# Designing a nanobody against the VdcA GGDEF domain

The target was the GGDEF domain of diguanylate cyclase VdcA from Vibrio cholerae serotype O1: QQVSLIMLDIDHFKALNDNYGHLFGDQIIRAIAKRLQSLCRDGVTAYRYGGEEFALIAPHKSLRIARQFAESVRRSIEKLTVKDRRSGQSVGSITASFGVVEKIEGDSLESLIGRADGLLYEAKNLGRNRVMPL

The starting nanobody, numbered sequentially rather than by an antibody scheme, was: AVQLQASGGGFVQPGGSLRLSCAASGFTVEGSYSGWFRQAPGKEREFVSAIRRGGGSTYYADSVKGRFTISRDNSKNTVYLQMNSLRAEDTATYYCAAGKYSDLYDAEDYDYWGQGTQVTVSS

Folding the sequences together gives this model.
């Protein structure tokens, strides 16, 4: 029952809302959700976990493979261009930070999420726009 | 009007404990991300702890891990910081904050702030 969890969080989302408004923030969320759906394959499923957070559940994937997938997702998000509907201007790169864990014996859903959250926090603390662990 | 009121500070000897409270009005702590920050004289405000909305995953700065515990009581609309094994380096004004953004450790990511409560740890 090998499974890995990827948690991700949009970097500096409050600043995007403050600079461009909450409707633009909603556009970013929708764009990322759509991109995640297009990238998920081989049984990987994406969920919106919170306001600016997403979770990817990757059955039958080791930590190494899940981390590689998370890196491909990170690169794809980094390349997104989202236009501000009111001004028509493209906003610069949007990035996300990621925490990746593989389920171990004894993990509950809560403990698995907690371990991924810890790694996500490390990614943000080390400069954002990165996948942890290395 | 949105308000956060931090309380529970005081003077305490090294090794002692304090419990800080942050009572919220004008919004619910259950639906919010909440955090504690601190600022010592001459230093920048630094992250201490945060708690996510919903399931309530918690975060701590390395300097306080294992000694401080953040918690939330939704029925009292209040967030707490239990501080144990206090050290002189914990002396600071402690501020609670709340917001809707999950990027929890930067002060700029919180919408609402309390006035602060002083914690002084000295022999």
């Amino acid at each position: 029952q090998q499974v890995s969890l990827i948690m991700l969080d949009i970097d500096h989302f409050k600043a995007l809302n403050d600079n461009y408004g909450h409707l633009f923030g909603d556009q970013i969320i929708r764009a990322i959700a759509k991109r995640l759906q297009s990238l998920c394959r081989d049984g990987v499923t994406a969920y919106r976990y919170g306001g600016e957070e997403f979770a990817l559940i990757a059955p039958h994937k080791s930590l190494r493979i899940a981390r590689q997938f998370a890196e491909s997702v990170r690169r794809s998000i980094e390349k997104l261009t989202v236009k501000d509907r009111r001004s028509g201007q493209s906003v610069g790169s949007i990035t996300a930070s990621f925490g990746v864990v593989e389920k171990i014996e004894g993990d509950s859903l809560e403990s698995l999420i907690g371990r991924a959250d810890g790694l996500l926090y490390e990614a943000k603390n080390l400069g954002r726009n990165r996948v942890m662990p290395l | 009007a949105v308000q956060l009121q931090a309380s529970g500070g005081g003077f305490v000897q090294p090794g002692g404990s304090l419990r800080l409270s942050c009572a919220a009005s004008g919004f619910t702590v259950e639906g919010s991300y909440s955090g504690w920050f601190r600022q010592a004289p001459g230093k920048e405000r630094e992250f201490v702890s945060a708690i996510r909305r919903g399931g309530g995953s918690t975060y701590y700065a390395d300097s306080v891990k294992g000694r401080f515990t953040i918690s939330r009581d939704n029925s009292k609309n209040t967030v707490y910081l239990q501080m144990n094994s206090l050290r002189a380096e914990d002396t600071a004004t402690y501020y609670c904050a709340a917001g809707k953004y999950s990027d929890l450790y930067d002060a700029e990511d919180y919408d609402y702030w309390g006035q602060g409560t002083q914690v002084t740890v000295s022999s």

All structures and effects on binding came from computed models of the complex, not from measurements.

## Polar contacts of CDR3 and CDR1

The first step, Tyr101→Asn + Asp103→Lys in CDR3, ranked worse than the starting design, which remained the parent sequence. Binder Tyr101 had rested against target Phe13 and Lys14 and hydrogen-bonded to Asn17, while binder Asp103 had formed salt bridges with target Lys124 and Arg128. The variant could not be placed reliably, so charge repulsion and loss of the aromatic surface were only plausible explanations.

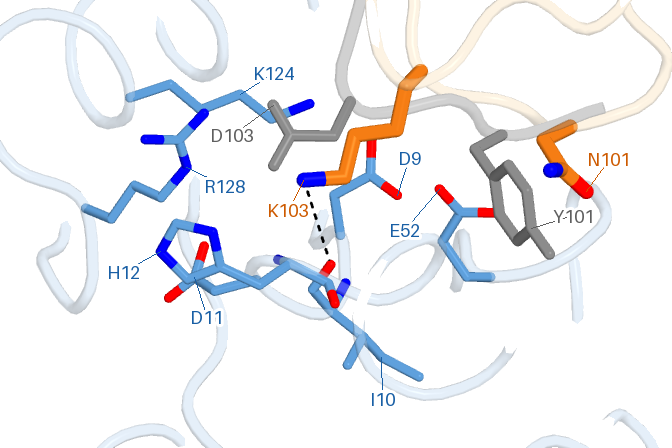
Tyr101→Asn + Asp103→Lys is shown with old side chains in gray, new ones in orange, and target residues, including His12, Lys124 and Arg128, in blue. Only one of the repeated predictions is pictured each time, with dashes for its possible hydrogen bonds; only those that persist from model to model count as bonds in the text.

Tyr33→Asn + Asp106→Tyr was predicted to impair binding and was dropped. In CDR1, Tyr33 had hydrogen-bonded to target Glu53; in CDR3, Asp106 had paired with target Arg128. No trustworthy complex emerged. Asparagine has a shorter reach than tyrosine, and tyrosine cannot form a salt bridge, so either replacement could have contributed.

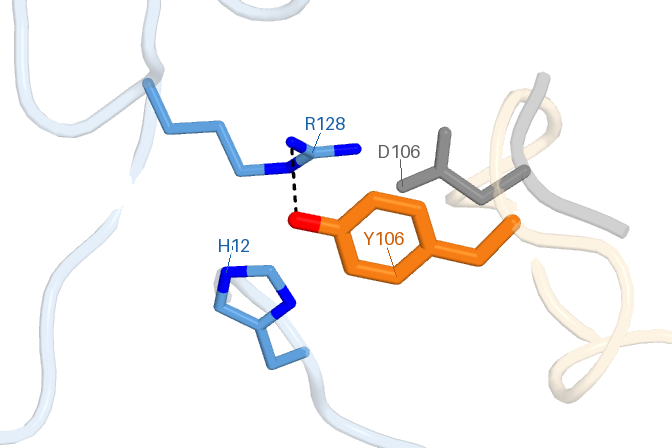
Asp106→Tyr is shown with target His12 and Arg128.

Farther along CDR3, Asp109→Gln + Asp111→Tyr ranked worse than the parent sequence. Both aspartates had only grazed target Lys14, with binder Asp109 also near target Arg128. Such faint contacts hardly explained the result, and the new binding geometry was uncertain, although negative charge near these basic residues may have mattered.

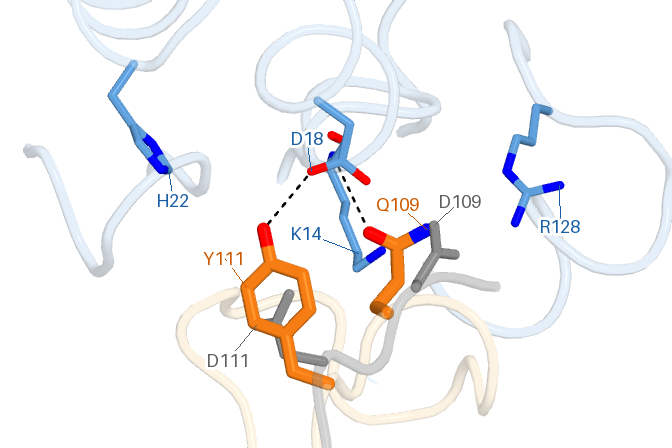
Asp109→Gln + Asp111→Tyr appears with target Lys14, Asp18, His22 and Arg128.

Predicted binding diminished with Tyr101→Met + Ser102→Lys, and the pair was discarded. Binder Ser102 had hydrogen-bonded to target Asp9 and Glu52 and nestled against Glu53. Lysine might seem suited to such acidic surroundings, but the variant found no dependable orientation. Its long side chain may not have fitted, or the ring at binder position 101 may have been missed.

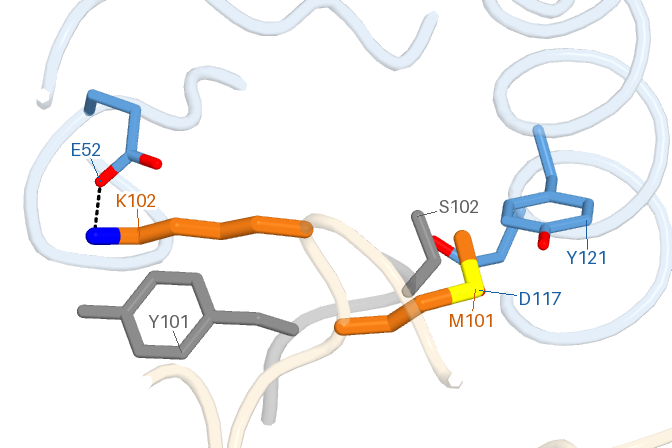
Tyr101→Met + Ser102→Lys is shown with target Glu52, Asp117 and Tyr121, with the old binder laid onto the new pose.

## Around target Asp117, Tyr121 and Glu53

Ser57→Thr + Tyr105→Pro ranked slightly worse, leaving the parent sequence in place. Ser57 in CDR2 had hydrogen-bonded to target Asp117, and Tyr105 in CDR3 had lain against target Tyr121 and Asn125. Threonine retains a hydroxyl, whereas proline removes the aromatic surface and restricts the backbone, but the model was too uncertain to show what either did.

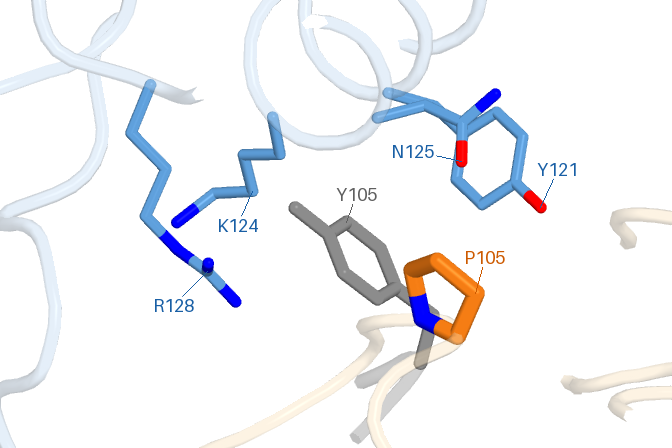
Tyr105→Pro is shown with target Tyr121, Lys124, Asn125 and Arg128.

In CDR1, Gly31→Asp + Tyr33→Met was predicted to diminish binding and was not kept. Binder Gly31 had made no lasting contact, and methionine lacked the hydroxyl that binder Tyr33 could offer target Glu53. With no reliable placement, losing that hydrogen bond could not be separated from adding charge or reducing loop flexibility.

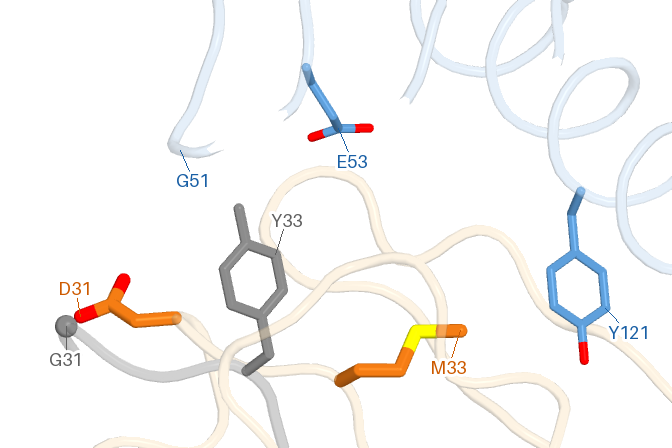
Gly31→Asp + Tyr33→Met appears with target Gly51, Glu53 and Tyr121.

In CDR2, Ser57→Asn was predicted to improve binding, and the variant became the parent sequence. Like serine before it, asparagine hydrogen-bonded to Asp117 on a target helix. Its longer amide side chain may have met the carboxylate at a more favorable distance or angle, although the kind of contact was unchanged.

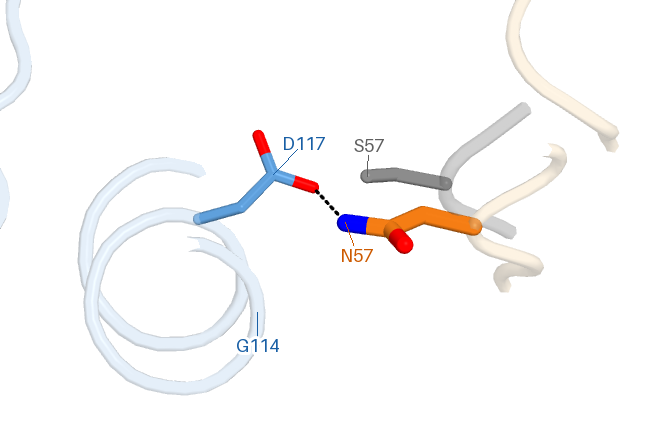
Ser57→Asn is shown with target Gly114 and Asp117.

## Charge in CDR2 and CDR3

Lys100→Asn + Asp106→Arg left the ranking about the same and was not adopted. Binder Lys100 had had no steady partner, and asparagine only brushed target Glu52. Arginine gave up the salt bridge to target Arg128, keeping marginal contact with it and His12. Elsewhere, binder Arg53 reached the target's Tyr49 backbone and Gly50, perhaps offsetting this and other losses.

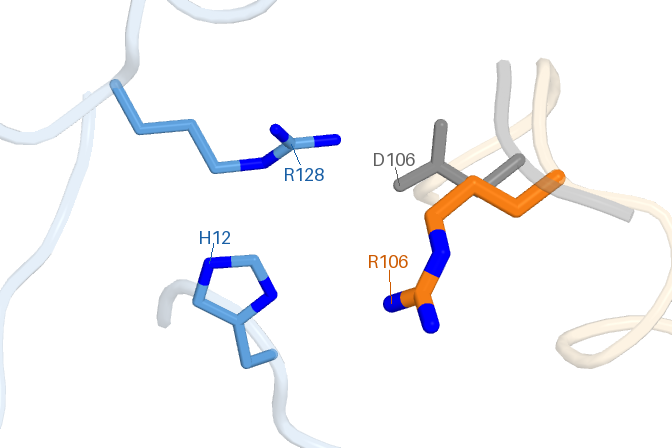
Asp106→Arg is shown with target His12 and Arg128.

The step Ser102→Ile + Glu108→Lys ranked far worse than the parent sequence. Isoleucine put a branched hydrocarbon where serine had hydrogen-bonded to target Asp9 and Glu52. Binder Glu108 had only skimmed target Lys14, but a positive charge there could have been repelled. Both explanations remained inferences, since the binder had no well-defined position.

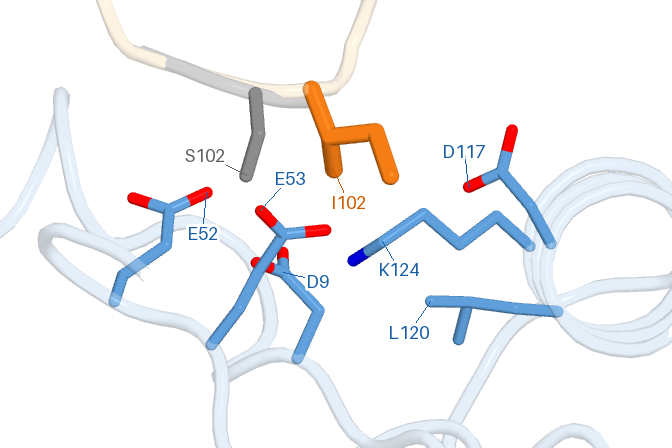
Ser102→Ile appears with target residues including Asp9, Glu52 and Glu53.

Asn57→Glu + Glu108→Asp was predicted to impair binding severely and was rejected. The binder's hydrogen-bond donor beside target Asp117 became another carboxylate, while its peripheral residue 108 merely shortened. Repulsion from target Asp117 seemed the likelier cause, though the replacements were not separated and the complex was not reliably modelled.

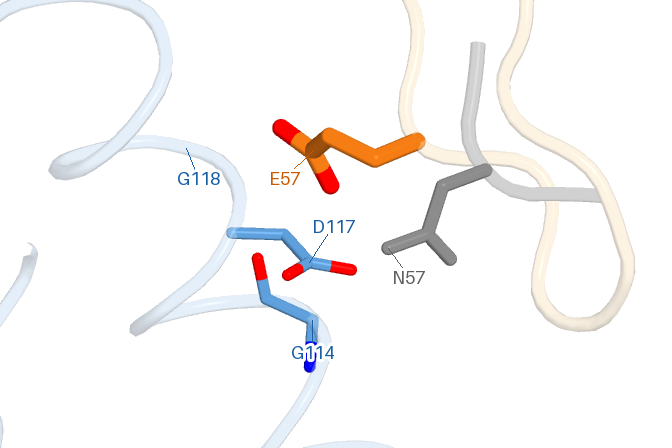
Asn57→Glu is shown with target Gly114, Asp117 and Gly118.

With Arg53→Ile + Asp103→Ser, the design ranked far worse, and the parent sequence stood. Binder Arg53 had held no consistent contact, whereas binder Asp103 had bridged to target Lys124 and Arg128 and hydrogen-bonded to the His12 backbone. No credible arrangement was found. As in the first step, the result suggested a role for this carboxylate without isolating it.

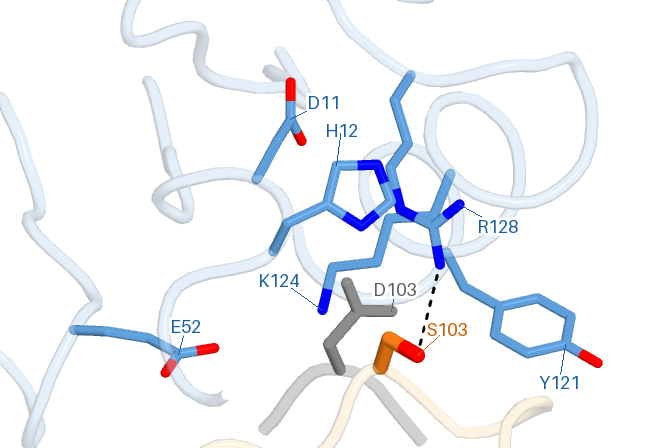
Asp103→Ser appears with target residues including His12, Lys124 and Arg128.

## The target surface from Tyr121 to Arg128

Tyr105→Ile + Asp106→Leu was predicted to boost binding, and both replacements entered the parent sequence. Isoleucine kept tyrosine's packing against target Tyr121 and Asn125 and added Lys124, while leucine leaned on target Arg128 in place of the salt bridge. The backbones of binder Tyr60, Ser102 and Glu108 gained hydrogen bonds to target Tyr121, Lys124 and Lys14, respectively, although binder Asp103 lost its hold on target His12 and Lys124. This step alone could not show which replacement helped.

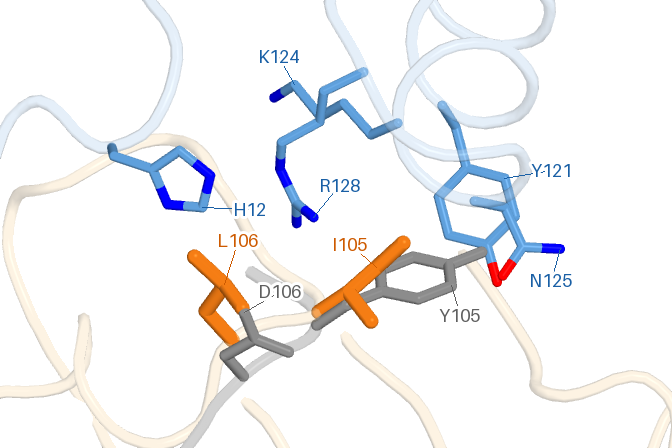
Tyr105→Ile + Asp106→Leu is shown with target His12, Tyr121, Lys124, Asn125 and Arg128.

Leu106→Tyr ranked worse, so leucine stayed. Tyrosine still lay against target Arg128 and added a hydrogen bond to the Lys124 backbone. However, binder Arg52 lost its salt bridge to target Asp117, and binder Tyr101 lost its packing against target Glu52. Accommodating the ring may have cost more across the interface than it gained locally.

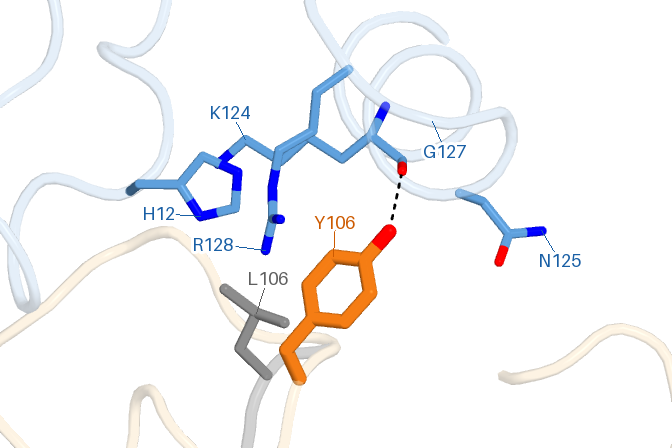
Leu106→Tyr appears with target residues including Lys124 and Arg128.

Leu106→Trp + Asp109→Glu was predicted to diminish binding sharply and was set aside. Tryptophan maintained contact with target Arg128. Binder Asp109 had pressed against target Lys14, close to the like-charged Glu52, whereas glutamate only grazed target His12 and Lys14. Binder Tyr59 and Tyr101 also lost some packing, suggesting that the larger side chains shifted the fit.

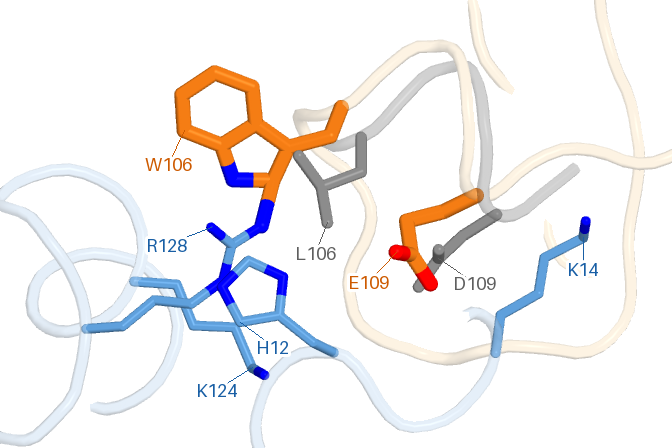
Leu106→Trp + Asp109→Glu is shown with target His12, Lys14, Lys124 and Arg128.

Ile105→Leu made no appreciable difference to the ranking, and isoleucine was retained. Both isomers covered target Tyr121, Lys124 and Asn125. Although some contacts shifted elsewhere in CDR3, this surface appeared to accept an aliphatic side chain of that size with either branching pattern.

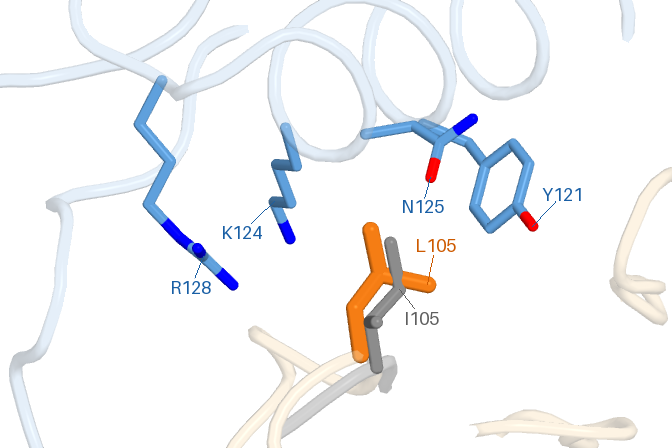
Ile105→Leu appears with target Tyr121, Lys124, Asn125 and Arg128.

## The acidic patch of the target

Tyr59→His + Ser102→Trp ranked far worse than the parent sequence. Tyr59 in CDR2 had hydrogen-bonded to target Asp117 and packed against it and Tyr121, while binder Ser102 had sat among target Asp9, Glu52 and Glu53. The variant's placement was unresolved. Crowding by tryptophan would have been consistent with the lysine and isoleucine results at position 102, but histidine could also have contributed.

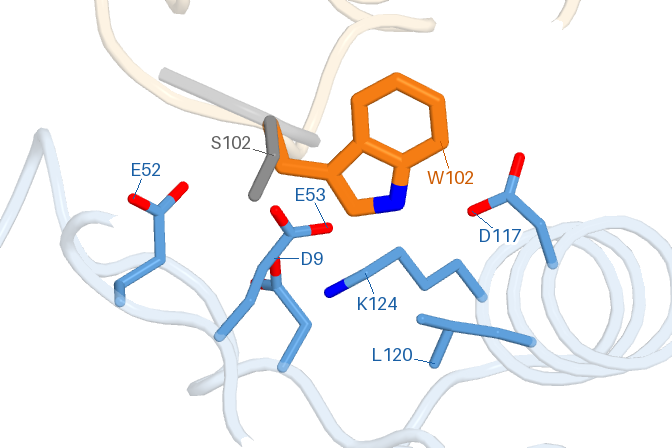
Ser102→Trp is shown with target residues including Asp9, Glu52 and Glu53.

Arg52→Lys + Ile105→Val was predicted to impair binding, and neither was carried forward. Lysine in CDR2 preserved the salt bridges to target Glu53 and Asp117 but not arginine's packing against the latter. The smaller valine reached target Tyr121 but no longer Lys124 or Asn125. Reduced packing at either site could have explained the decline.

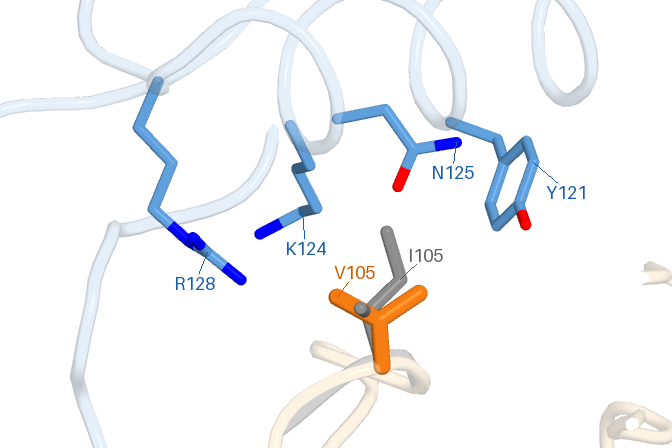
Ile105→Val appears with target Tyr121, Lys124, Asn125 and Arg128.

## Target Arg128 and the loop margins

Leu106→Asp ranked better and gave a new parent sequence. The restored aspartate again formed a salt bridge with target Arg128, and binder Asp103 regained contact with target His12 and Lys124, despite approaching the like-charged Asp11. Charge pairing apparently suited this position better than leucine's packing. The design now differed from the Ser57→Asn variant only by Tyr105→Ile, which isolated that replacement as beneficial.

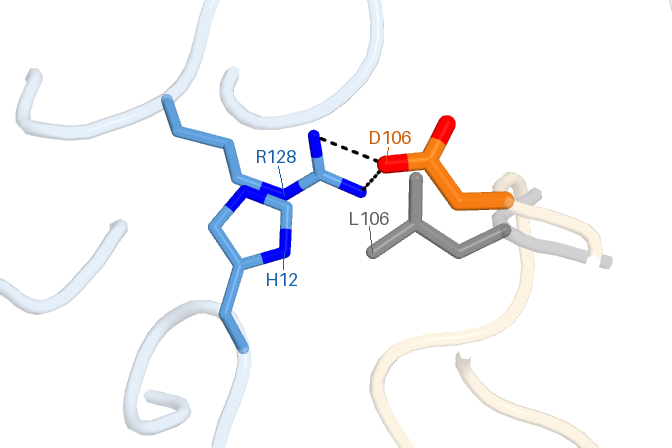
Leu106→Asp is shown with target His12 and Arg128.

Gly56→Ser + Gly99→Thr was predicted to improve binding slightly, and both were kept. Neither position, in CDR2 and CDR3 respectively, touched the target consistently before or after, so contacts did not explain the gain. Replacing glycines may have restricted the loops in a useful way.

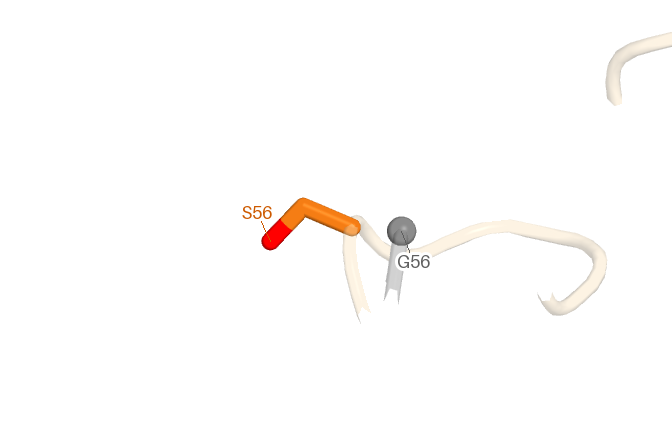
Gly56→Ser is shown with no target residue close enough to be drawn.

## The whole interface

The best design overall was: AVQLQASGGGFVQPGGSLRLSCAASGFTVEGSYSGWFRQAPGKEREFVSAIRRGGSNTYYADSVKGRFTISRDNSKNTVYLQMNSLRAEDTATYYCAATKYSDLIDAEDYDYWGQGTQVTVSS

It carried Gly56→Ser + Ser57→Asn + Gly99→Thr + Tyr105→Ile and ranked far better than the starting nanobody, with moderate confidence in its predicted interface.

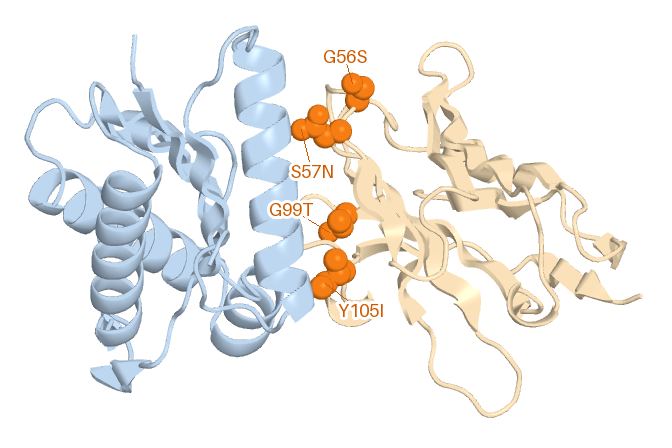
The final complex is shown with the target in pale blue, the binder in pale orange and the side chains that differ from the start as orange spheres.

The predictions favored a binder that met the target's acidic residues with hydrogen-bond donors and positive charge. Binder Tyr33 and Arg52 engaged target Glu53; binder Arg52, Asn57 and Tyr59 engaged target Asp117; and the binder's small Ser102 fitted beside target Asp9 and Glu52. The target's basic residues were met by carboxylates: binder Asp103 paired with target Lys124 and Arg128, and binder Asp106 and Asp109 with that same arginine. The preference at position 106 was not absolute, since arginine was tolerated alongside Lys100→Asn.

For packing, the models favored isoleucine or leucine at binder position 105, against target Tyr121, Lys124 and Asn125. They retained the rings of binder Phe47 and Tyr59 on target Tyr121, and of binder Tyr101 on target Phe13 and Lys14. Mostly on the evidence of paired replacements, they disfavored enlarging binder residue 102, removing the acid at 103, placing an acid at 57, giving up the tyrosines at 33, 59 or 101, and putting a large aromatic side chain at 106.